# An antibody Fv against a Bacteroidota RelE/ParE family toxin

Target, a type II toxin-antitoxin system toxin: MGAYKISKECEIDISEIYEYGIEKFGLKQAQEYLIGLHNLFQTLTENSGIGTDASEFYLTLKRFVYKSHMVFYLQSESGIFIVRTLSQKYGLRTSFDIIISKK

Starting Fv, numbered sequentially along each chain: VH: EVKLVESGGDLVKPGGSLKLSCAASGFTFSHLAMSWVRQTPDKRLEWVATILAKRKIPYYPDSVKGRFTISRDNAKNTLYLQIDSLKSEDTAIYFCARTLSGFMIDYWGQGTSVTVSS VL: DIVMTQSPATLSVTPGDRVSLSCRASQTDDNNLHWYQQKSHESPRLLIKFIKTLESGIPSRFSGSGSGSDFTLSINSVEPEDVGVYYCQNGSEDTVTFGGGTKLEIK

Backbone model:
Amino acid sequence: MGAYKISKECEIDISEIYEYGIEKFGLKQAQEYLIGLHNLFQTLTENSGIGTDASEFYLTLKRFVYKSHMVFYLQSESGIFIVRTLSQKYGLRTSFDIIISKK
Amino acid sequence: EVKLVESGGDLVKPGGSLKLSCAASGFTFSHLAMSWVRQTPDKRLEWVATILAKRKIPYYPDSVKGRFTISRDNAKNTLYLQIDSLKSEDTAIYFCARTLSGFMIDYWGQGTSVTVSS
Amino acid sequence: DIVMTQSPATLSVTPGDRVSLSCRASQTDDNNLHWYQQKSHESPRLLIKFIKTLESGIPSRFSGSGSGSDFTLSINSVEPEDVGVYYCQNGSEDTVTFGGGTKLEIK
């Protein structure tokens, strides 16, 4: 049984999604969205191969769609490392310069 | 490493006021929600306030609403709790807490002790 | 507000025992249920998030389960360092509610 760990930048990504969701849709919908997101992270821990290859951005990186966002993650021996969770509307380039650390 | 250090706990009389502080380090304070949780002498945990990171929207339980004010100074990485009209039931250890998605608490400070006594 | 009820209040065990701690919500929970451990003279720490997900660095002898309004923290082989108080916490909507705690002690 594996665990997931969230990068420091992804913690910020999630906080921004949550606070934006509160503003646009209200607290209940924002919480449901985030609970579902964490459920997806656990699913990826159990089935890390279901993501699509994202190695064009960083070697061994994978991605998986969650509603209006894209989850980027790396597989590790003890689970997965959630690198970013970014809106599908915005470009991805600025996100990778800051966070991706291959260990 | 995440560190949360509370201060400002004291012995105060009923009806008085007190302001607690929490110094935060080891993370991007300005982007994460923060909470105060108290532990009463019978060891029960009671959530007393949460404040969002950027929008700074506060949330309180009805038991403290109107008497407690949570605030933050993102430039100083400091969380505050103003407690007014103190009552004996406010006697507790007050913990500063980092809050992630859905009001989950992933880091707790050491706490600061507040005693309300005549 | 959701009321979180934990049972038993105190659980006395022998090292190596398998134990289960109960947490019941007064309303159906949306999987926003977390478990904390507080050892003597320490602050609480997060053990399990979102019902069943172990926090990084928590021993695998801990597990969480449940759904709806009934939740369980299990320790499959209690060790002496597991002594302490265990709290469940619901964070649904705009409120945070803790259970009353279960004290785990060694006979």

All structures and effects on binding are computed predictions, not measurements.

## VL N31->G

VL N31, in CDR-L1, grazes target I35 and N39. The predicted effect of its replacement on binding is positive. Glycine only brushes I35, so the benefit may come from backbone freedom rather than contact. The variant becomes the parent sequence.

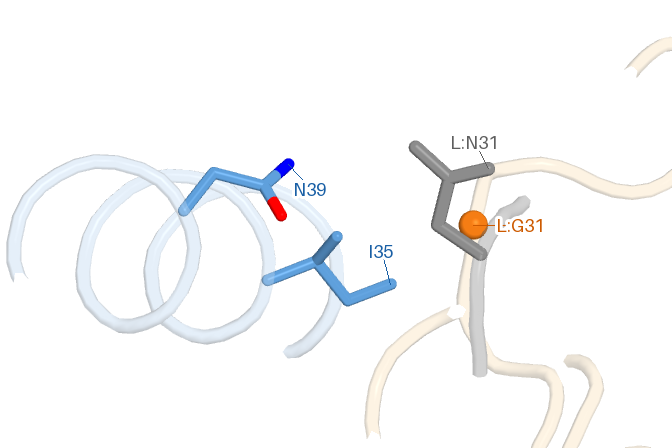
VL N31->G near target I35 and N39, with the old side chain gray, the new orange and target residues blue. Each close-up shows one of several predicted models, with close polar atoms joined by dashes; only those that persist from model to model count as bonds in the text.

## VH A53->R

VH A53, in CDR-H2, hydrogen-bonds through its backbone to target E19. What follows its replacement is severe predicted impairment. Arginine keeps that bond and packs against E16 and E19, but VH contacts with target E11, I12 and S15 disappear. Despite complementary charge, its bulk probably displaces the heavy chain. Alanine stays.

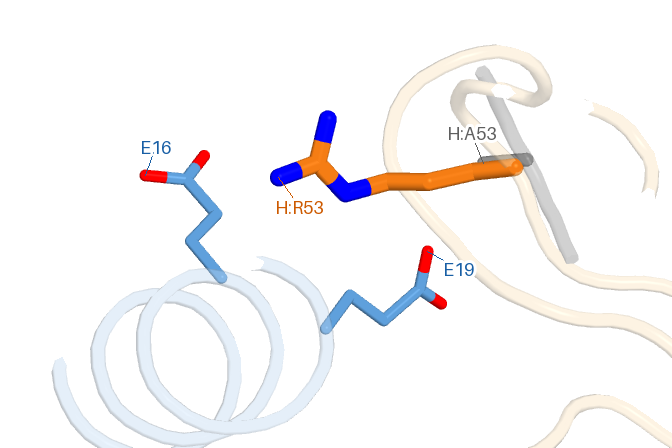
VH A53->R with target E16 and E19, the parent overlaid on the new pose.

## VH L32->F

VH L32, in CDR-H1, lightly touches target E11 and S15. It would seem that phenylalanine leaves predicted affinity much lower. The ring packs on E11 and I12, while VH T28 loses target I12 and VH L52 loses target E19, suggesting crowding. Leucine stays.

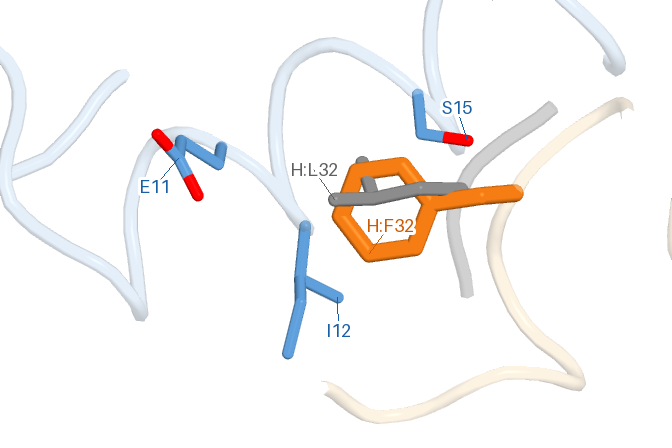
VH L32->F with target E11, I12 and S15.

## VH S101->F

VH S101, in CDR-H3, packs on target L34 and hydrogen-bonds to H38. This variant gives a predicted affinity gain. Phenylalanine reaches target I6, I14, L34, H38 and F41, and VH L100 now meets I14. Covering this largely hydrophobic patch probably outweighs the lost hydrogen bond. The replacement is carried forward.

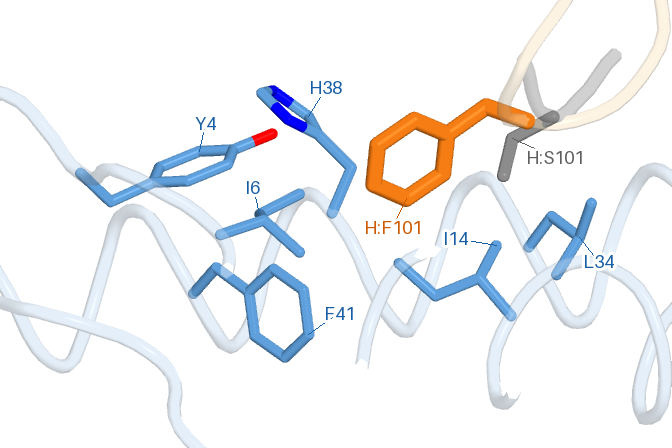
VH S101->F with target Y4, I6, I14, L34, H38 and F41.

## VH A33->E / VH F103->I / VL T53->S / VL E93->G

VH A33 grazes target S15, and VH F103 grazes Y18 and Q31. VL T53 hydrogen-bonds to target H38 and Q42, and the VL E93 backbone to Q31. The combined effect on predicted binding is positive.

VH E33 hydrogen-bonds to target S15 and packs on Y18 and E19, despite sharing the latter's charge. VH I103 packs on target Y18, Q31 and L34. VL S53 trades target H38 for Y4 and keeps Q42, while VL G93 keeps the backbone bond. Closer heavy-chain packing may help, but no replacement can be credited alone. All enter the parent sequence.

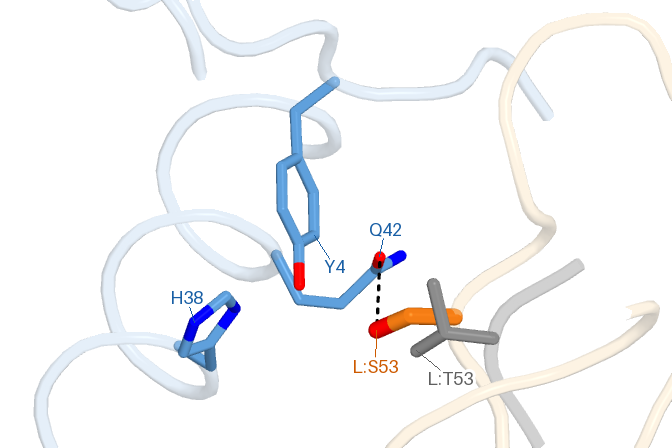
VL T53->S with target Y4, H38 and Q42.

## VL G93->N

VL G93, in CDR-L3, hydrogen-bonds to target Q31. Its replacement has no net effect on modelled binding. Asparagine makes the same bond, as glutamate did, presumably because it needs only the backbone. Glycine is retained.

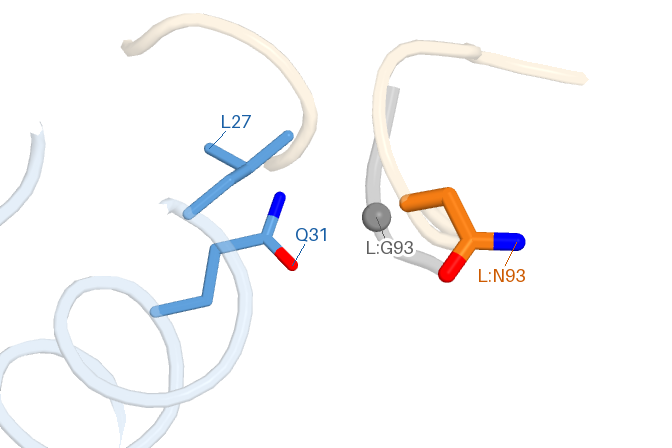
VL G93->N with target L27 and Q31.

## VH R98->L

VH R98, at the base of CDR-H3, forms a salt bridge with target E11. Leucine appears to leave predicted affinity about where it was, though it makes no lasting contact. The bridge may barely repay the cost of desolvating its charges. Arginine remains.

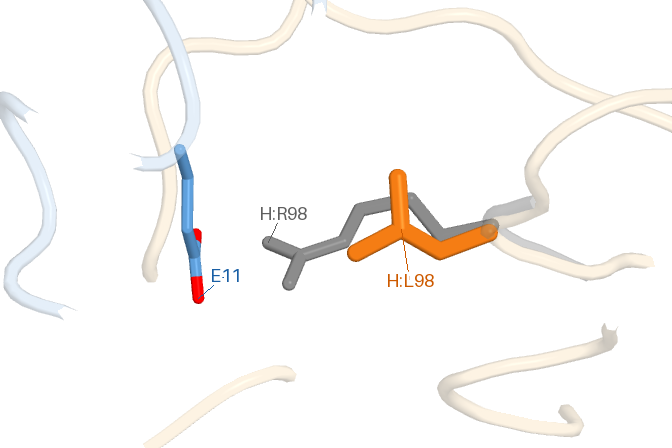
VH R98->L with target E11.

## VH G26->E / VH R55->H / VH F101->A / VH I103->N

VH G26 grazes target K8, VH R55 packs on E23, and VH I103 on Y18, Q31 and L34. In the current parent sequence, VH F101 lies against target L27, with backbone bonds to Y18 and Q31. The variant shows a large predicted affinity loss.

The pose shifts. VH H55 hydrogen-bonds to target E23, and VH A101 settles among I14, S15, Y18 and L34, but VH E26 finds no steady partner and VH N103 merely brushes Q31. Stripping hydrophobic bulk from CDR-H3 is a plausible cause, though not isolated. None is kept.

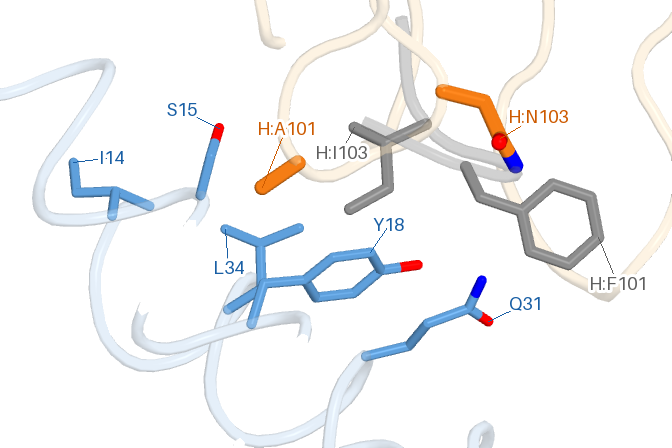
VH F101->A / VH I103->N with target I14, S15, Y18, Q31 and L34, the parent overlaid on the new pose.

## VH L52->Q / VH K54->Y / VH R55->F / VL G93->F

VH L52 packs on target E19 and VH R55 on E23. The backbones of VH K54 and VL G93 bond to target E19 and Q31, respectively. The predicted effect is strongly negative. No reliable binding arrangement emerges, so contacts cannot explain it, although removing positive charge opposite glutamates may contribute. The parent sequence stands.

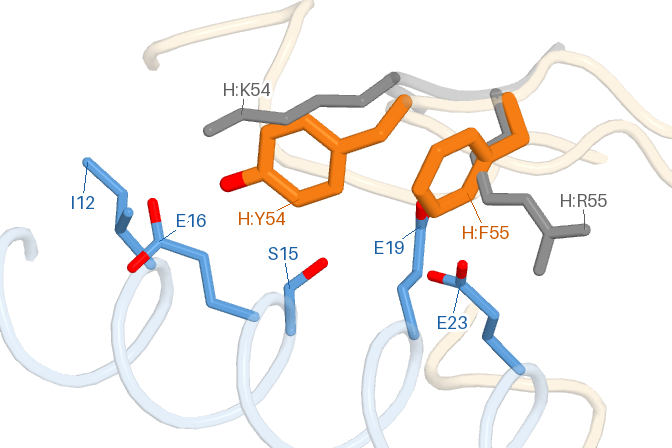
VH K54->Y / VH R55->F overlaid on the parent's pose, with target I12, S15, E16, E19 and E23.

## VH F101->M / VH G102->F / VL F50->L / VL S53->N

VH F101 contacts target Y18, L27 and Q31, and VH G102 skims Y18 and Q31. VL F50 packs on target I35 and H38, while VL S53 engages Y4 and Q42. What follows for predicted binding is impairment.

VH F102 takes over target Y18 and L27, and VH M101 moves to L34, I35 and H38. VL L50 keeps its predecessor's partners, while VL N53 bonds to target N39 and rests on Q42, leaving Y4. The rearranged loops may fit less well, but the cause is unresolved. The variant is dropped.

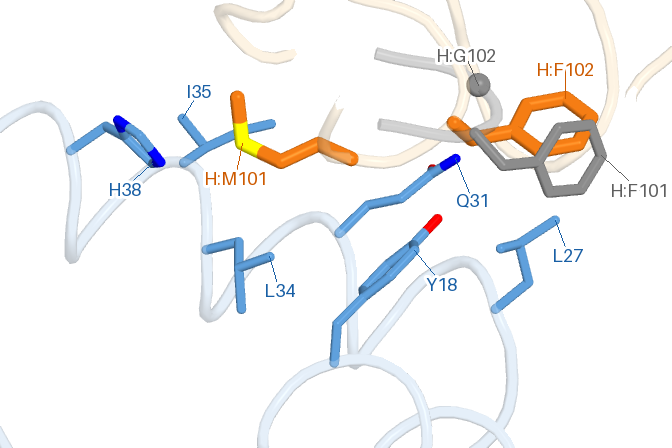
VH F101->M / VH G102->F with target Y18, L27, Q31, L34, I35 and H38, the parent overlaid on the new pose.

## VH L100->W

VH L100, in CDR-H3, packs on target I14. Tryptophan would seem to leave predicted affinity essentially unchanged. It also reaches S15 and L34, suggesting room for bulk here but little reward. Leucine stays.

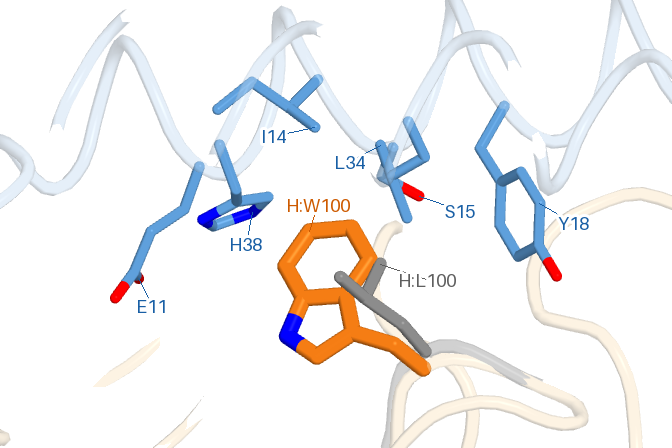
VH L100->W with target E11, I14, S15, Y18, L34 and H38.

## VH T28->V

VH T28, in CDR-H1, rests on target I12. This variant gives predicted affinity parity. The similarly shaped valine packs there too, so the hydroxyl seems dispensable. Threonine is retained.

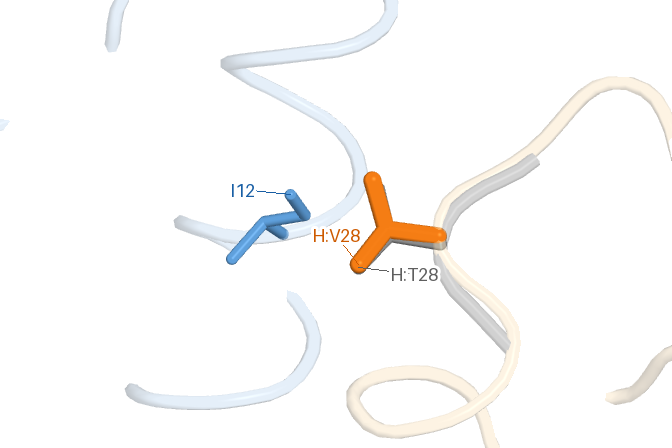
VH T28->V with target I12.

## VH L52->D / VH A53->H / VH K54->H / VH L100->H

VH L52, A53 and K54 all engage target E19, while VH L100 packs on I14. The effect on predicted binding is sharply negative. The complex cannot be modelled with confidence. Aspartate facing a glutamate and bulk at VH 53 are both suspects, neither isolated here. The variant is set aside.

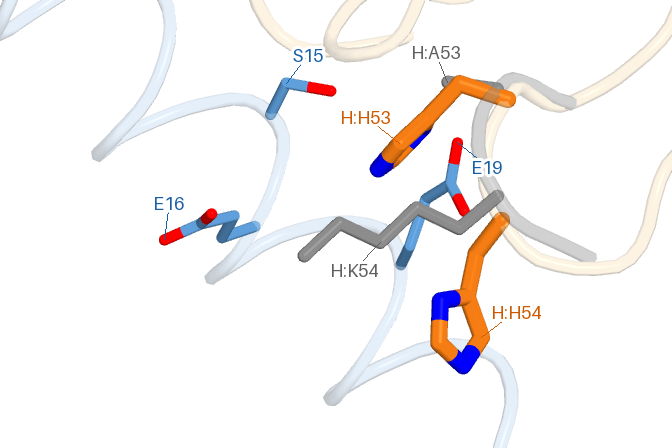
VH A53->H / VH K54->H overlaid on the parent's pose, with target S15, E16 and E19.

## VL F50->A

VL F50, in CDR-L2, covers target I35 and H38. Changing it brings severe impairment of predicted binding. Alanine reaches only H38, and heavy-chain contacts reshuffle. A large hydrophobic side chain probably braces the Fv against this helix. Phenylalanine stays.

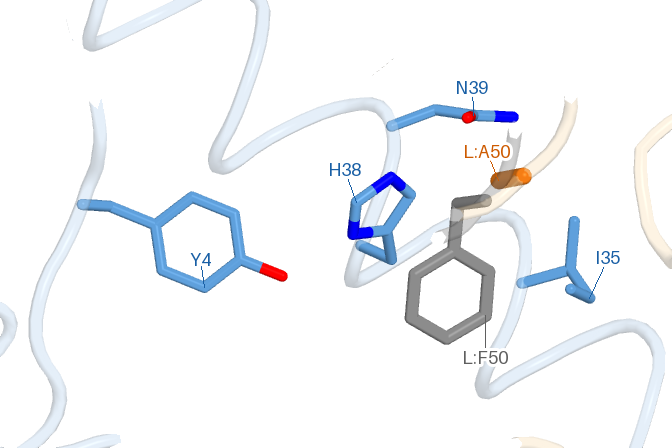
VL F50->A with target Y4, I35, H38 and N39.

## VL S56->D

VL S56, in CDR-L2, touches target K5 on a strand. Aspartate seems to leave predicted affinity about level. It packs on K5 without forming a salt bridge, which may explain why the charge adds nothing. Serine remains.

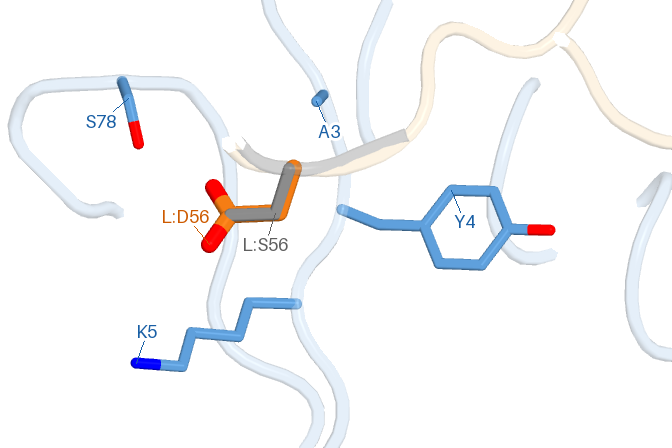
VL S56->D with target A3, Y4, K5 and S78.

## VH E33->A / VH A53->G / VH L100->F / VH F101->S

VH E33 contacts target S15, Y18 and E19, and the VH A53 backbone bonds to E19. VH L100 packs on target I14, while VH F101 engages Y18, L27 and Q31. The variant reaches approximate parity in predicted affinity.

VH A33 loses steady contact, VH G53 keeps the backbone bond, and VH S101 touches target L34. VH F100 spreads over target I6, E11, I14 and H38, possibly compensating for the ring removed next door. The parent sequence is unchanged.

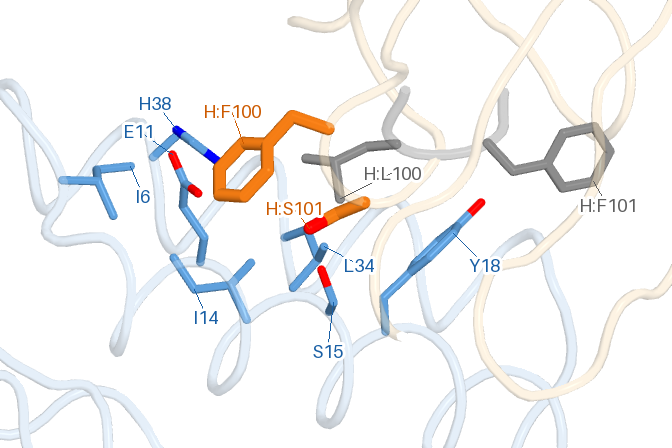
VH L100->F / VH F101->S with target I6, E11, I14, S15, Y18, L34 and H38.

## The final design

The best design combines VH A33->E / VH S101->F / VH F103->I with VL N31->G / VL T53->S / VL E93->G. Its interface is confidently modelled, and its predicted binding is far better than that of the starting Fv.

Final sequence: VH: EVKLVESGGDLVKPGGSLKLSCAASGFTFSHLEMSWVRQTPDKRLEWVATILAKRKIPYYPDSVKGRFTISRDNAKNTLYLQIDSLKSEDTAIYFCARTLFGIMIDYWGQGTSVTVSS VL: DIVMTQSPATLSVTPGDRVSLSCRASQTDDGNLHWYQQKSHESPRLLIKFIKSLESGIPSRFSGSGSGSDFTLSINSVEPEDVGVYYCQNGSGDTVTFGGGTKLEIK

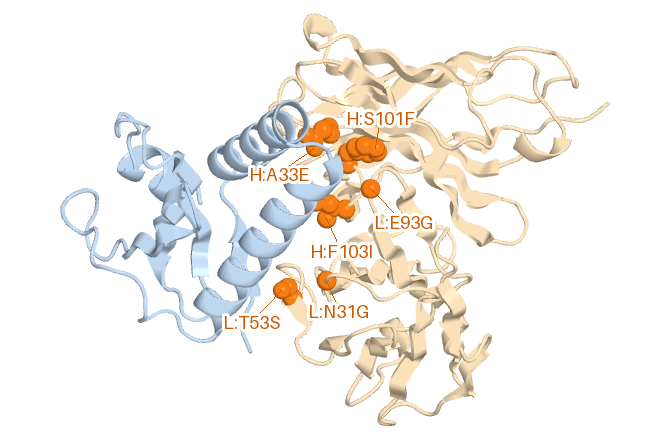
The final complex, with the target pale blue, the binder pale orange and side chains differing from the start as orange spheres.

## What the target wants

The predictions favor hydrophobic coverage of the helical surface around target I14, Y18, L27, L34, I35 and H38. Phenylalanine at VL 50 matters, and CDR-H3 does well with phenylalanine at VH 101 alongside isoleucine at VH 103. A ring at VH 100 may substitute for that at VH 101.

Opposite target E19 and E23, they favor a small VH 53 and an otherwise intact CDR-H2, with leucine at VH 52 and basic residues at VH 54 and 55, although these were only changed in groups. Glycine suits VL 31, while VH 28, VH 98, VL 56 and VL 93 tolerate the single replacements tried.

The changes to avoid are added bulk at VH 32 or VH 53, truncation of VL 50 and, less certainly, uncompensated loss of hydrophobic side chains from CDR-H3.